Biochemist: The target is phosphatidylglycerophosphatase and protein-tyrosine phosphatase 1, from Pancrustacea.

Its sequence is: MSSILARILFFPSLAYNVMMEKISSRQWYNHVDNHVILGALPLRYKTRELVEQEKVNAIVSLNEDYEVRYLTNQPEEWKKLGVENIRFSVVDMFEAPPQKMLLEGVEFMNNTVSKGGVVYVHCKAGRSRSAALVACYLMKKHGWTPVQAILHLKSVRPHILLPPNKVEALDTFYKNEVLCNST

The starting minibinder is: MEEKLKELESKLKNVETEDDLVDAFLYLVEIFRTSPKSEFNDYAIRRLEFAFGMFLKWYAIFVLRN

Folding the sequences together gives this model.
């Protein structure tokens, strides 16, 4: 279910992100490690850069349908370029990804990484929804705590913003999937 | 820059459908792609911020229509 406020703010906030990429040190995306890129909505004009220069093999979108309807490659367009994709519908601003989505997202990322591929993980701004998933990936991969994962993400993408509800989701994932499964 | 900003503003004044808003947004992206960073002075940034308000207005209208 989409929030009316999040929908209303979609175009103005995306426009602000485009401006900030141009006029500030903010990057549209950043490399989290050799296989994982965390970024904002992959606008169509960035397709060649992502596929040919960054060698992206897979896309994970944490977006509602309206966010990816007009401005990004559709699933079949990515498929024609040899790029796998999966979309998880997560309401911007107010919703944290459910634990099931975090588990499925980490599994999808691991499938790509295990083959030596590169995965681009995004939401609208690449700051919150997608950051939460990538943090869970890092926690599982390295056995990191939520704090350690967040600090790493901030070191590579300084404008990450993880509000309390998303930090709580990380804490839950850590307890359930890192601590419990490590035994 | 002035001519590009006037065109963007014209597109935003003439929005009737979501497709018109998408077209205006793609023109905004083109401004950023084709203009050197030095052309984004305080005046241009204020004009763009006003345009962001127009995007807010139009998309709010489309969202609330549903």
């Amino acid at each position: 279910m989409s929030s009316i406020l999040a929908r209303i703010l979609f175009f103005p906030s995306l426009a602000y992100n485009v401006m900030m990429e141009k006029i500030s040190s903010r990057q549209w995306y950043n490399h989290v490690d050799n296989h994982v890129i965390l970024g904002a909505l992959p606008l169509r004009y960035k397709t060649r850069e992502l596929v040919e220069q960054e060698k992206v093999n897979a896309i994970v979108s944490l977006n509602e349908d309206y966010e990816v309807r007009y401005l990004t490659n559709q699933p079949e367009e990515w498929k024609k370029l040899g790029v796998e994709n999966i979309r998880f519908s997560v309401v911007d601003m107010f919703e944290a990804p459910p634990q099931k989505m975090l588990l499925e997202g980490v599994e999808f990322m691991n499938n790509t990484v295990s083959k030596g591929g590169v995965v681009y993980v995004h939401c609208k701004a690449g700051r919150s929804r997608s950051a939460a998933l990538v943090a869970c990936y890092l926690m599982k991969k390295h056995g990191w705590t939520p704090v350690q994962a967040i600090l790493h993400l901030k070191s590579v993408r300084p404008h990450i913003l993880l509000p309390p509800n998303k930090v709580e989701a990380l804490d839950t994932f850590y307890k359930n999937e890192v601590l419990c499964n490590s035994t | 820059m002035e001519e590009k900003l006037k065109e963007l503003e014209s597109k935003l004044k003439n929005v009737e459908t979501e497709d018109d808003l998408v077209d205006a947004f793609l023109y905004l992206v083109e401004i950023f792609r084709t203009s050197p960073k030095s052309e984004f002075n305080d005046y241009a940034i204020r004009r763009l911020e006003f345009a962001f308000g127009m995007f807010l207005k139009w998309y709010a209208i489309f969202v609330l229509r549903n």

Structural biologist: All structures and binding outcomes here are predictions, with no measurements behind them.

Biochemist: Should the binder's F40Q be considered a gain-of-binding variant?

Structural biologist: No, it is predicted to lose binding heavily. F40 sits in a loop and rests against target K22 and I23. With glutamine there is no reliable bound structure, which suggests that this spot needs a nonpolar side chain.

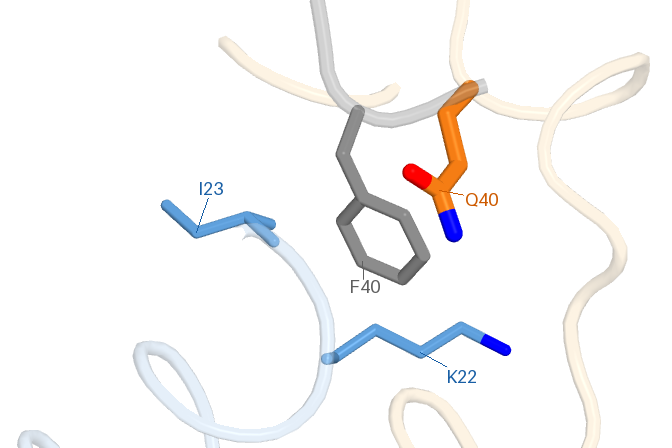
F40Q beside target K22 and I23, with the old side chain gray, the new one orange and target residues blue. Throughout, dashed lines are the polar contacts of just the one model drawn; only those that persist from model to model count as bonds in the text.

Biochemist: Is binding to the target worse or better with E18Y+K37I?

Structural biologist: Worse, by prediction. In helix 2, Y18 makes fuller contact with target Y70 than glutamate does, but loop residue 37 goes from lying against target I23 to grazing it and K22. Binder F25, L28 and F40 also lose contacts, despite gains by F52 and Y59. Neither substitution can be blamed alone.

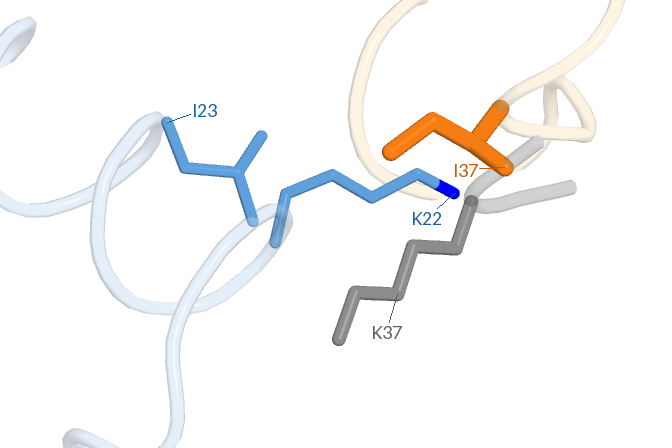
K37I with target K22 and I23.

Biochemist: After F52W, does the binder bind more or less avidly?

Structural biologist: Far less avidly, the predictions suggest. In helix 3, F52 meets target A15, Y16 and M19. Tryptophan keeps A15 but trades the others for target F11 and P12, while binder L28, F40 and L56 lose contacts. The larger ring probably fits only by shifting the binder.

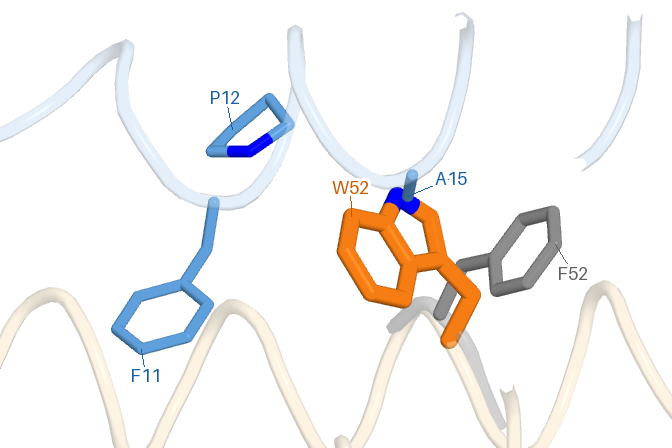
F52W with target F11, P12 and A15, the old binder laid onto the new pose.

Biochemist: How would you describe the impact of F25N on binding?

Structural biologist: Strongly negative, as modelled. F25, in helix 2, nestles among target F11, L14, A15 and L71, whereas the asparagine design has no convincing placement. A small polar amide presumably cannot cover that hydrophobic patch.

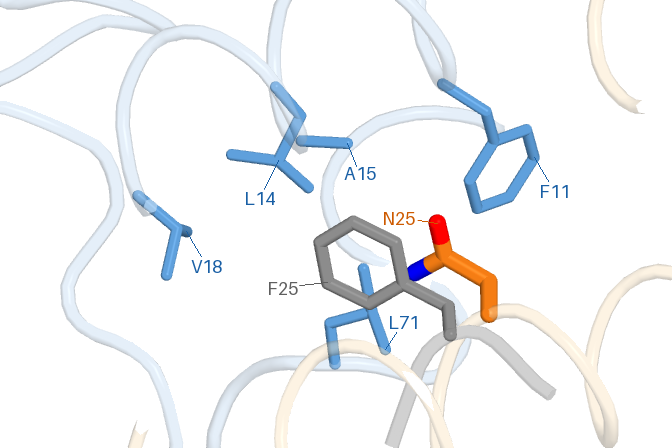
F25N with target F11, L14, A15, V18 and L71.

Biochemist: What's the likely effect of L21F+Y59M?

Structural biologist: Likely no real change in predicted binding. Position 21 in helix 2 touches target F11 either way. In helix 3, M59 keeps tyrosine's contacts with target I8 and F11 but drops R7 and F10. The tyrosine may be dispensable, unless the substitutions offset each other. The start remains the parent sequence.

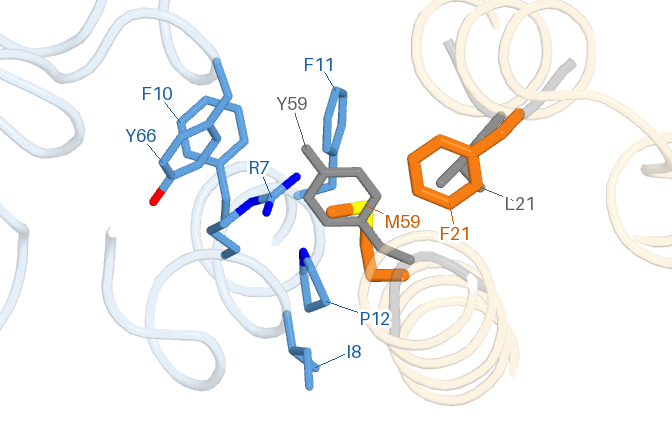
L21F+Y59M with target R7, I8, F10, F11, P12 and Y66.

Biochemist: Should F52I be considered a gain-of-binding variant?

Structural biologist: Yes, it gains predicted binding and becomes the parent sequence. Isoleucine retains target A15, Y16 and M19 and adds P12, while binder L64 reaches target I8. Given the tryptophan result, a compact hydrophobic side chain seems to sit best against this stretch of target helix.

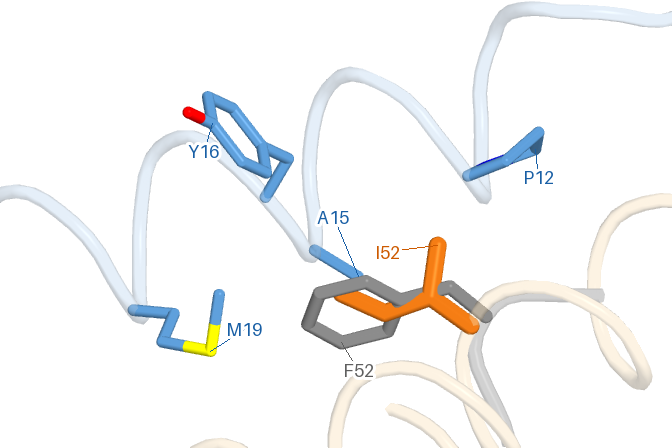
F52I with target P12, A15, Y16 and M19.

Biochemist: Is binding worse or better with L56R+Y59S?

Structural biologist: Much worse, by prediction. In the parent sequence's helix 3, L56 covers target P12, and Y59 covers target R7, I8 and F11. The new design has no dependable binding position. Putting a charge on this largely nonpolar surface while removing a ring may be too costly, but the two effects aren't separated.

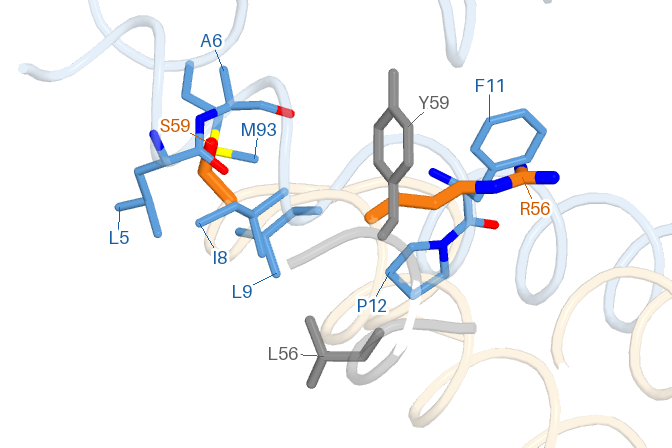
L56R+Y59S laid onto the earlier design's pose, with target residues including I8, L9, F11 and P12.

Biochemist: After L28V+F32D, does it bind more or less avidly?

Structural biologist: Far less avidly, it seems, with no credible modelled complex. In the parent sequence's helix 2, L28 touches target A15, while F32 lies against target V18, M19 and K22 and hydrogen-bonds to K22 through its backbone. Valine's shorter reach, aspartate's charge beside hydrophobic residues, or both could be responsible.

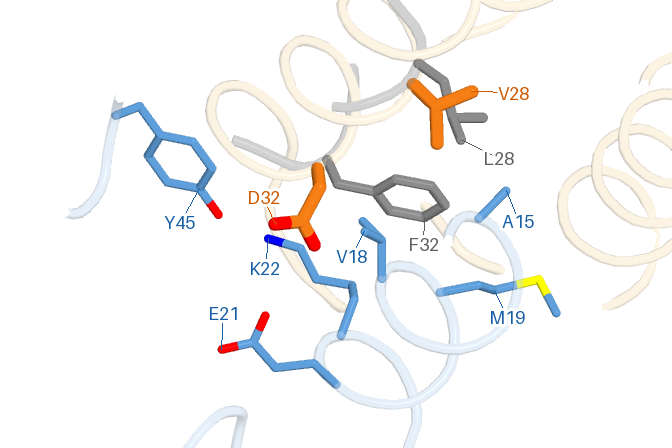
L28V+F32D with target residues including A15, V18, M19 and K22.

Biochemist: How would you describe the impact of L28F?

Structural biologist: Positive, according to the predictions, so it joins F52I in the parent sequence. Leucine reaches only target A15, whereas phenylalanine spans A15 and V18. Binder F55 also moves its contact from target F11 to A15. Alanine's tiny side chain plausibly leaves a hollow that the ring fills.

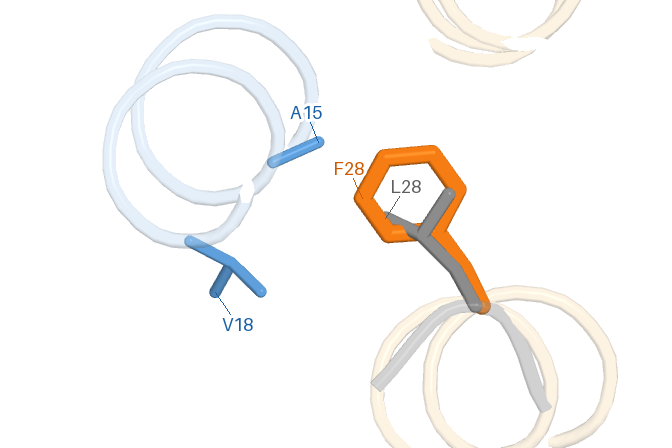
L28F with target A15 and V18.

Biochemist: What's the likely effect of F40L?

Structural biologist: No real change is expected, and F40 stays. Leucine keeps target K22 and loses I23, while binder I45 picks up target M19 and binder F55 regains target F11. Set against glutamine, this suggests that hydrophobicity matters more here than aromaticity.

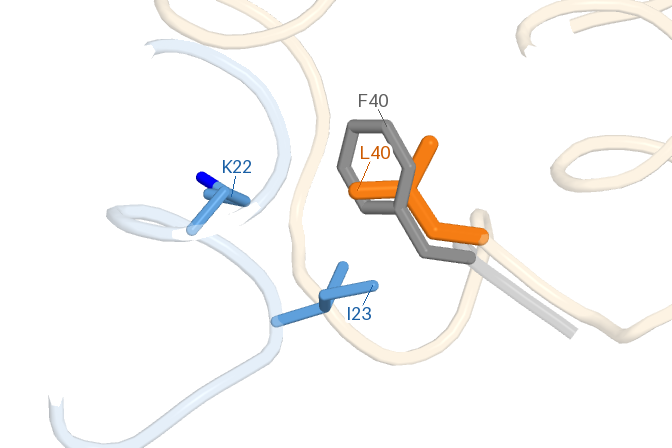
F40L with target K22 and I23.

Biochemist: Should E18L+F28I count as a gain-of-binding variant?

Structural biologist: No, predicted binding falls sharply. In the parent sequence, E18 leans on target Y70 and F28 on target A15 and V18, but this design cannot be placed with confidence. As with the earlier valine, a beta-branched residue may suit position 28 poorly, though neither appears without a second substitution.

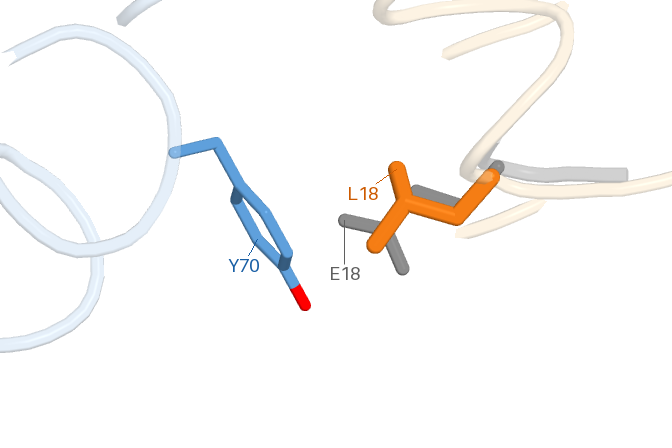
E18L with target Y70.

Biochemist: Is binding worse or better with A60K?

Structural biologist: Neither; computed binding is about the same, so A60 stays. Both residues touch target I8 from helix 3. Lysine's flexible chain can probably supply that contact while its charge points toward water.

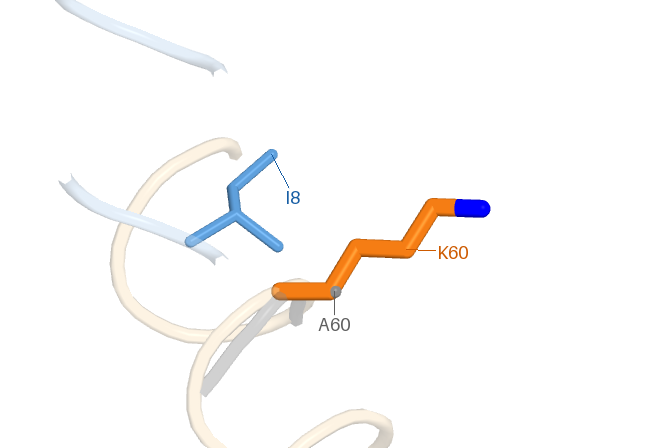
A60K with target I8.

Biochemist: After A60V, does it bind more or less avidly?

Structural biologist: Less avidly, as modelled. Valine only brushes target I8, which alanine sits against. Since lysine is tolerated, size alone is an unlikely cause. Branching next to the backbone may fit awkwardly, and it generally suits helices less well.

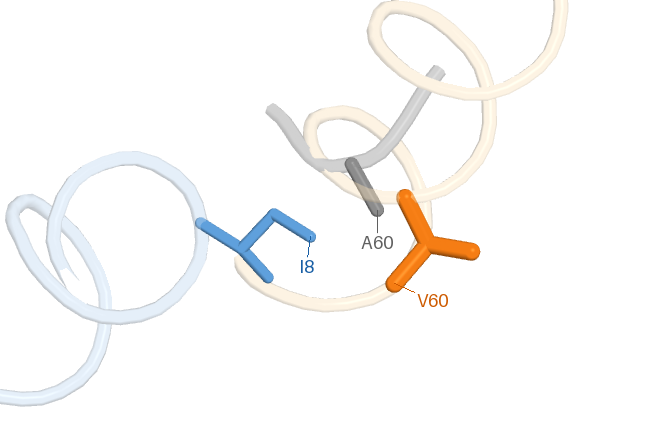
A60V with target I8.

Biochemist: How would you describe the impact of E49I+Y59S?

Structural biologist: Positive, by prediction, and both enter the parent sequence. In helix 3, I49 replaces a charged residue against target M19, plausibly a better match for methionine. S59 keeps target I8 but gives up R7 and F11. Binder L21 and F55 now engage target F11, and binder V29 reaches target L43, although F40 loses target I23. Neither substitution earns sole credit, but serine is evidently acceptable here, which casts suspicion on L56R in the earlier pair.

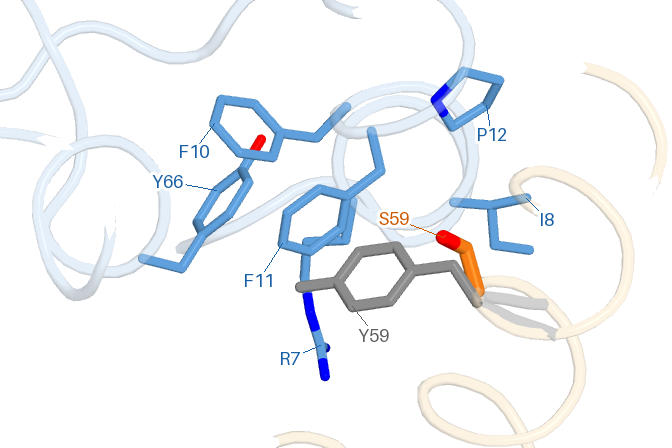
Y59S with target R7, I8, F10, F11, P12 and Y66.

Biochemist: What's the likely effect of F32A?

Structural biologist: Likely no real change in computed binding, so F32 remains. Alanine loses the ring's packing against target V18, M19 and K22 but preserves the backbone hydrogen bond to K22. Binder F40 and I45 gain contact with target I23, perhaps compensating. Losing this ring therefore seems insufficient to explain L28V+F32D.

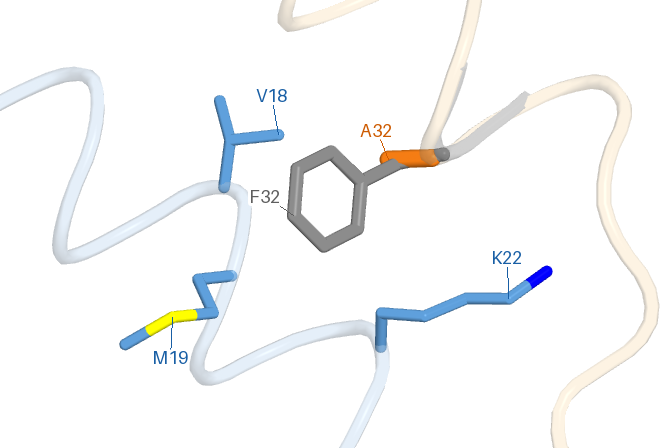
F32A with target V18, M19 and K22.

Biochemist: Should L26D+F40W be considered a gain-of-binding variant?

Structural biologist: No, it is expected to lose binding. L26 in helix 2 presses against target L71, which aspartate hardly reaches, and binder V29 loses target L43. W40 meets target K22 just as phenylalanine does. The contacts point toward lost hydrophobic packing at 26, but tryptophan's bulk could contribute.

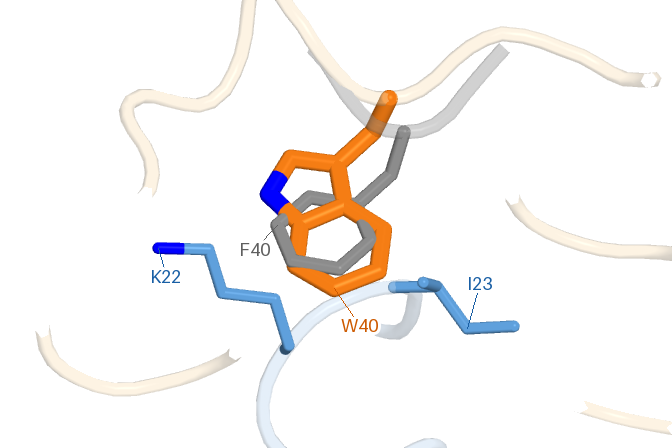
F40W with target K22 and I23.

Biochemist: Is binding worse or better with F28Y?

Structural biologist: Neither; predicted binding is essentially unchanged, and F28 stays. Tyrosine keeps target A15 and V18 and adds a hydrogen bond to the backbone of A15. That bond may merely repay the cost of taking the hydroxyl out of water.

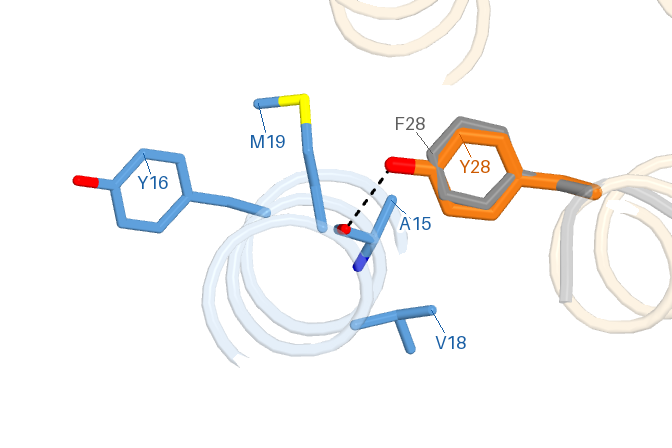
F28Y with target A15, Y16, V18 and M19.

Biochemist: Which design is best overall?

Structural biologist: The one carrying L28F+E49I+F52I+Y59S. It is predicted to bind far better than the start, with a confidently modelled interface.

Its sequence is: MEEKLKELESKLKNVETEDDLVDAFLYFVEIFRTSPKSEFNDYAIRRLIFAIGMFLKWSAIFVLRN

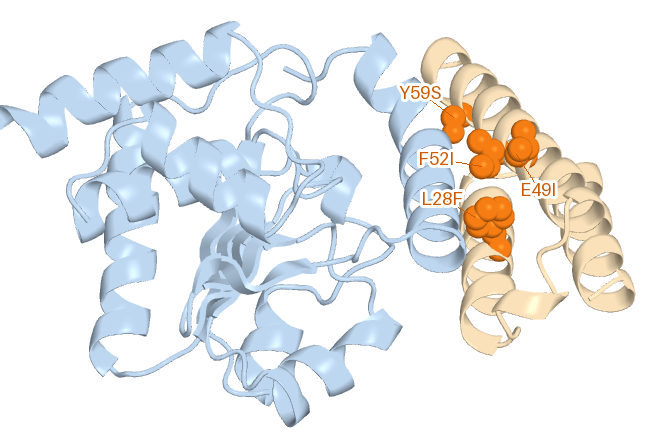
The whole final complex, with the target pale blue, the binder pale orange and side chains that differ from the start as orange spheres.

Biochemist: So what does this target want from a binder?

Structural biologist: The predictions favor a closely fitted hydrophobic face, with binder helices 2 and 3 covering the target helix from I8 to I23, and helix 2 also reaching target L43, Y45, Y70 and L71. Single substitutions give the clearest guidance for the binder: phenylalanine at 25, an aromatic ring at 28, phenylalanine or leucine at 40, and a compact isoleucine at 52. Paired substitutions suggest, less firmly, keeping 26, 49 and 56 nonpolar. Position 32 tolerates alanine, 59 can be as small as serine, and 60 accepts alanine or lysine.

They disfavor polar amides at 25 or 40, tryptophan at 52 and valine at 60. Charges at 26, 32 or 56 and beta-branching at 28 are also suspect, though seen only in pairs. Matching the target's shape appears to matter more than simply adding bulk or another hydrogen bond.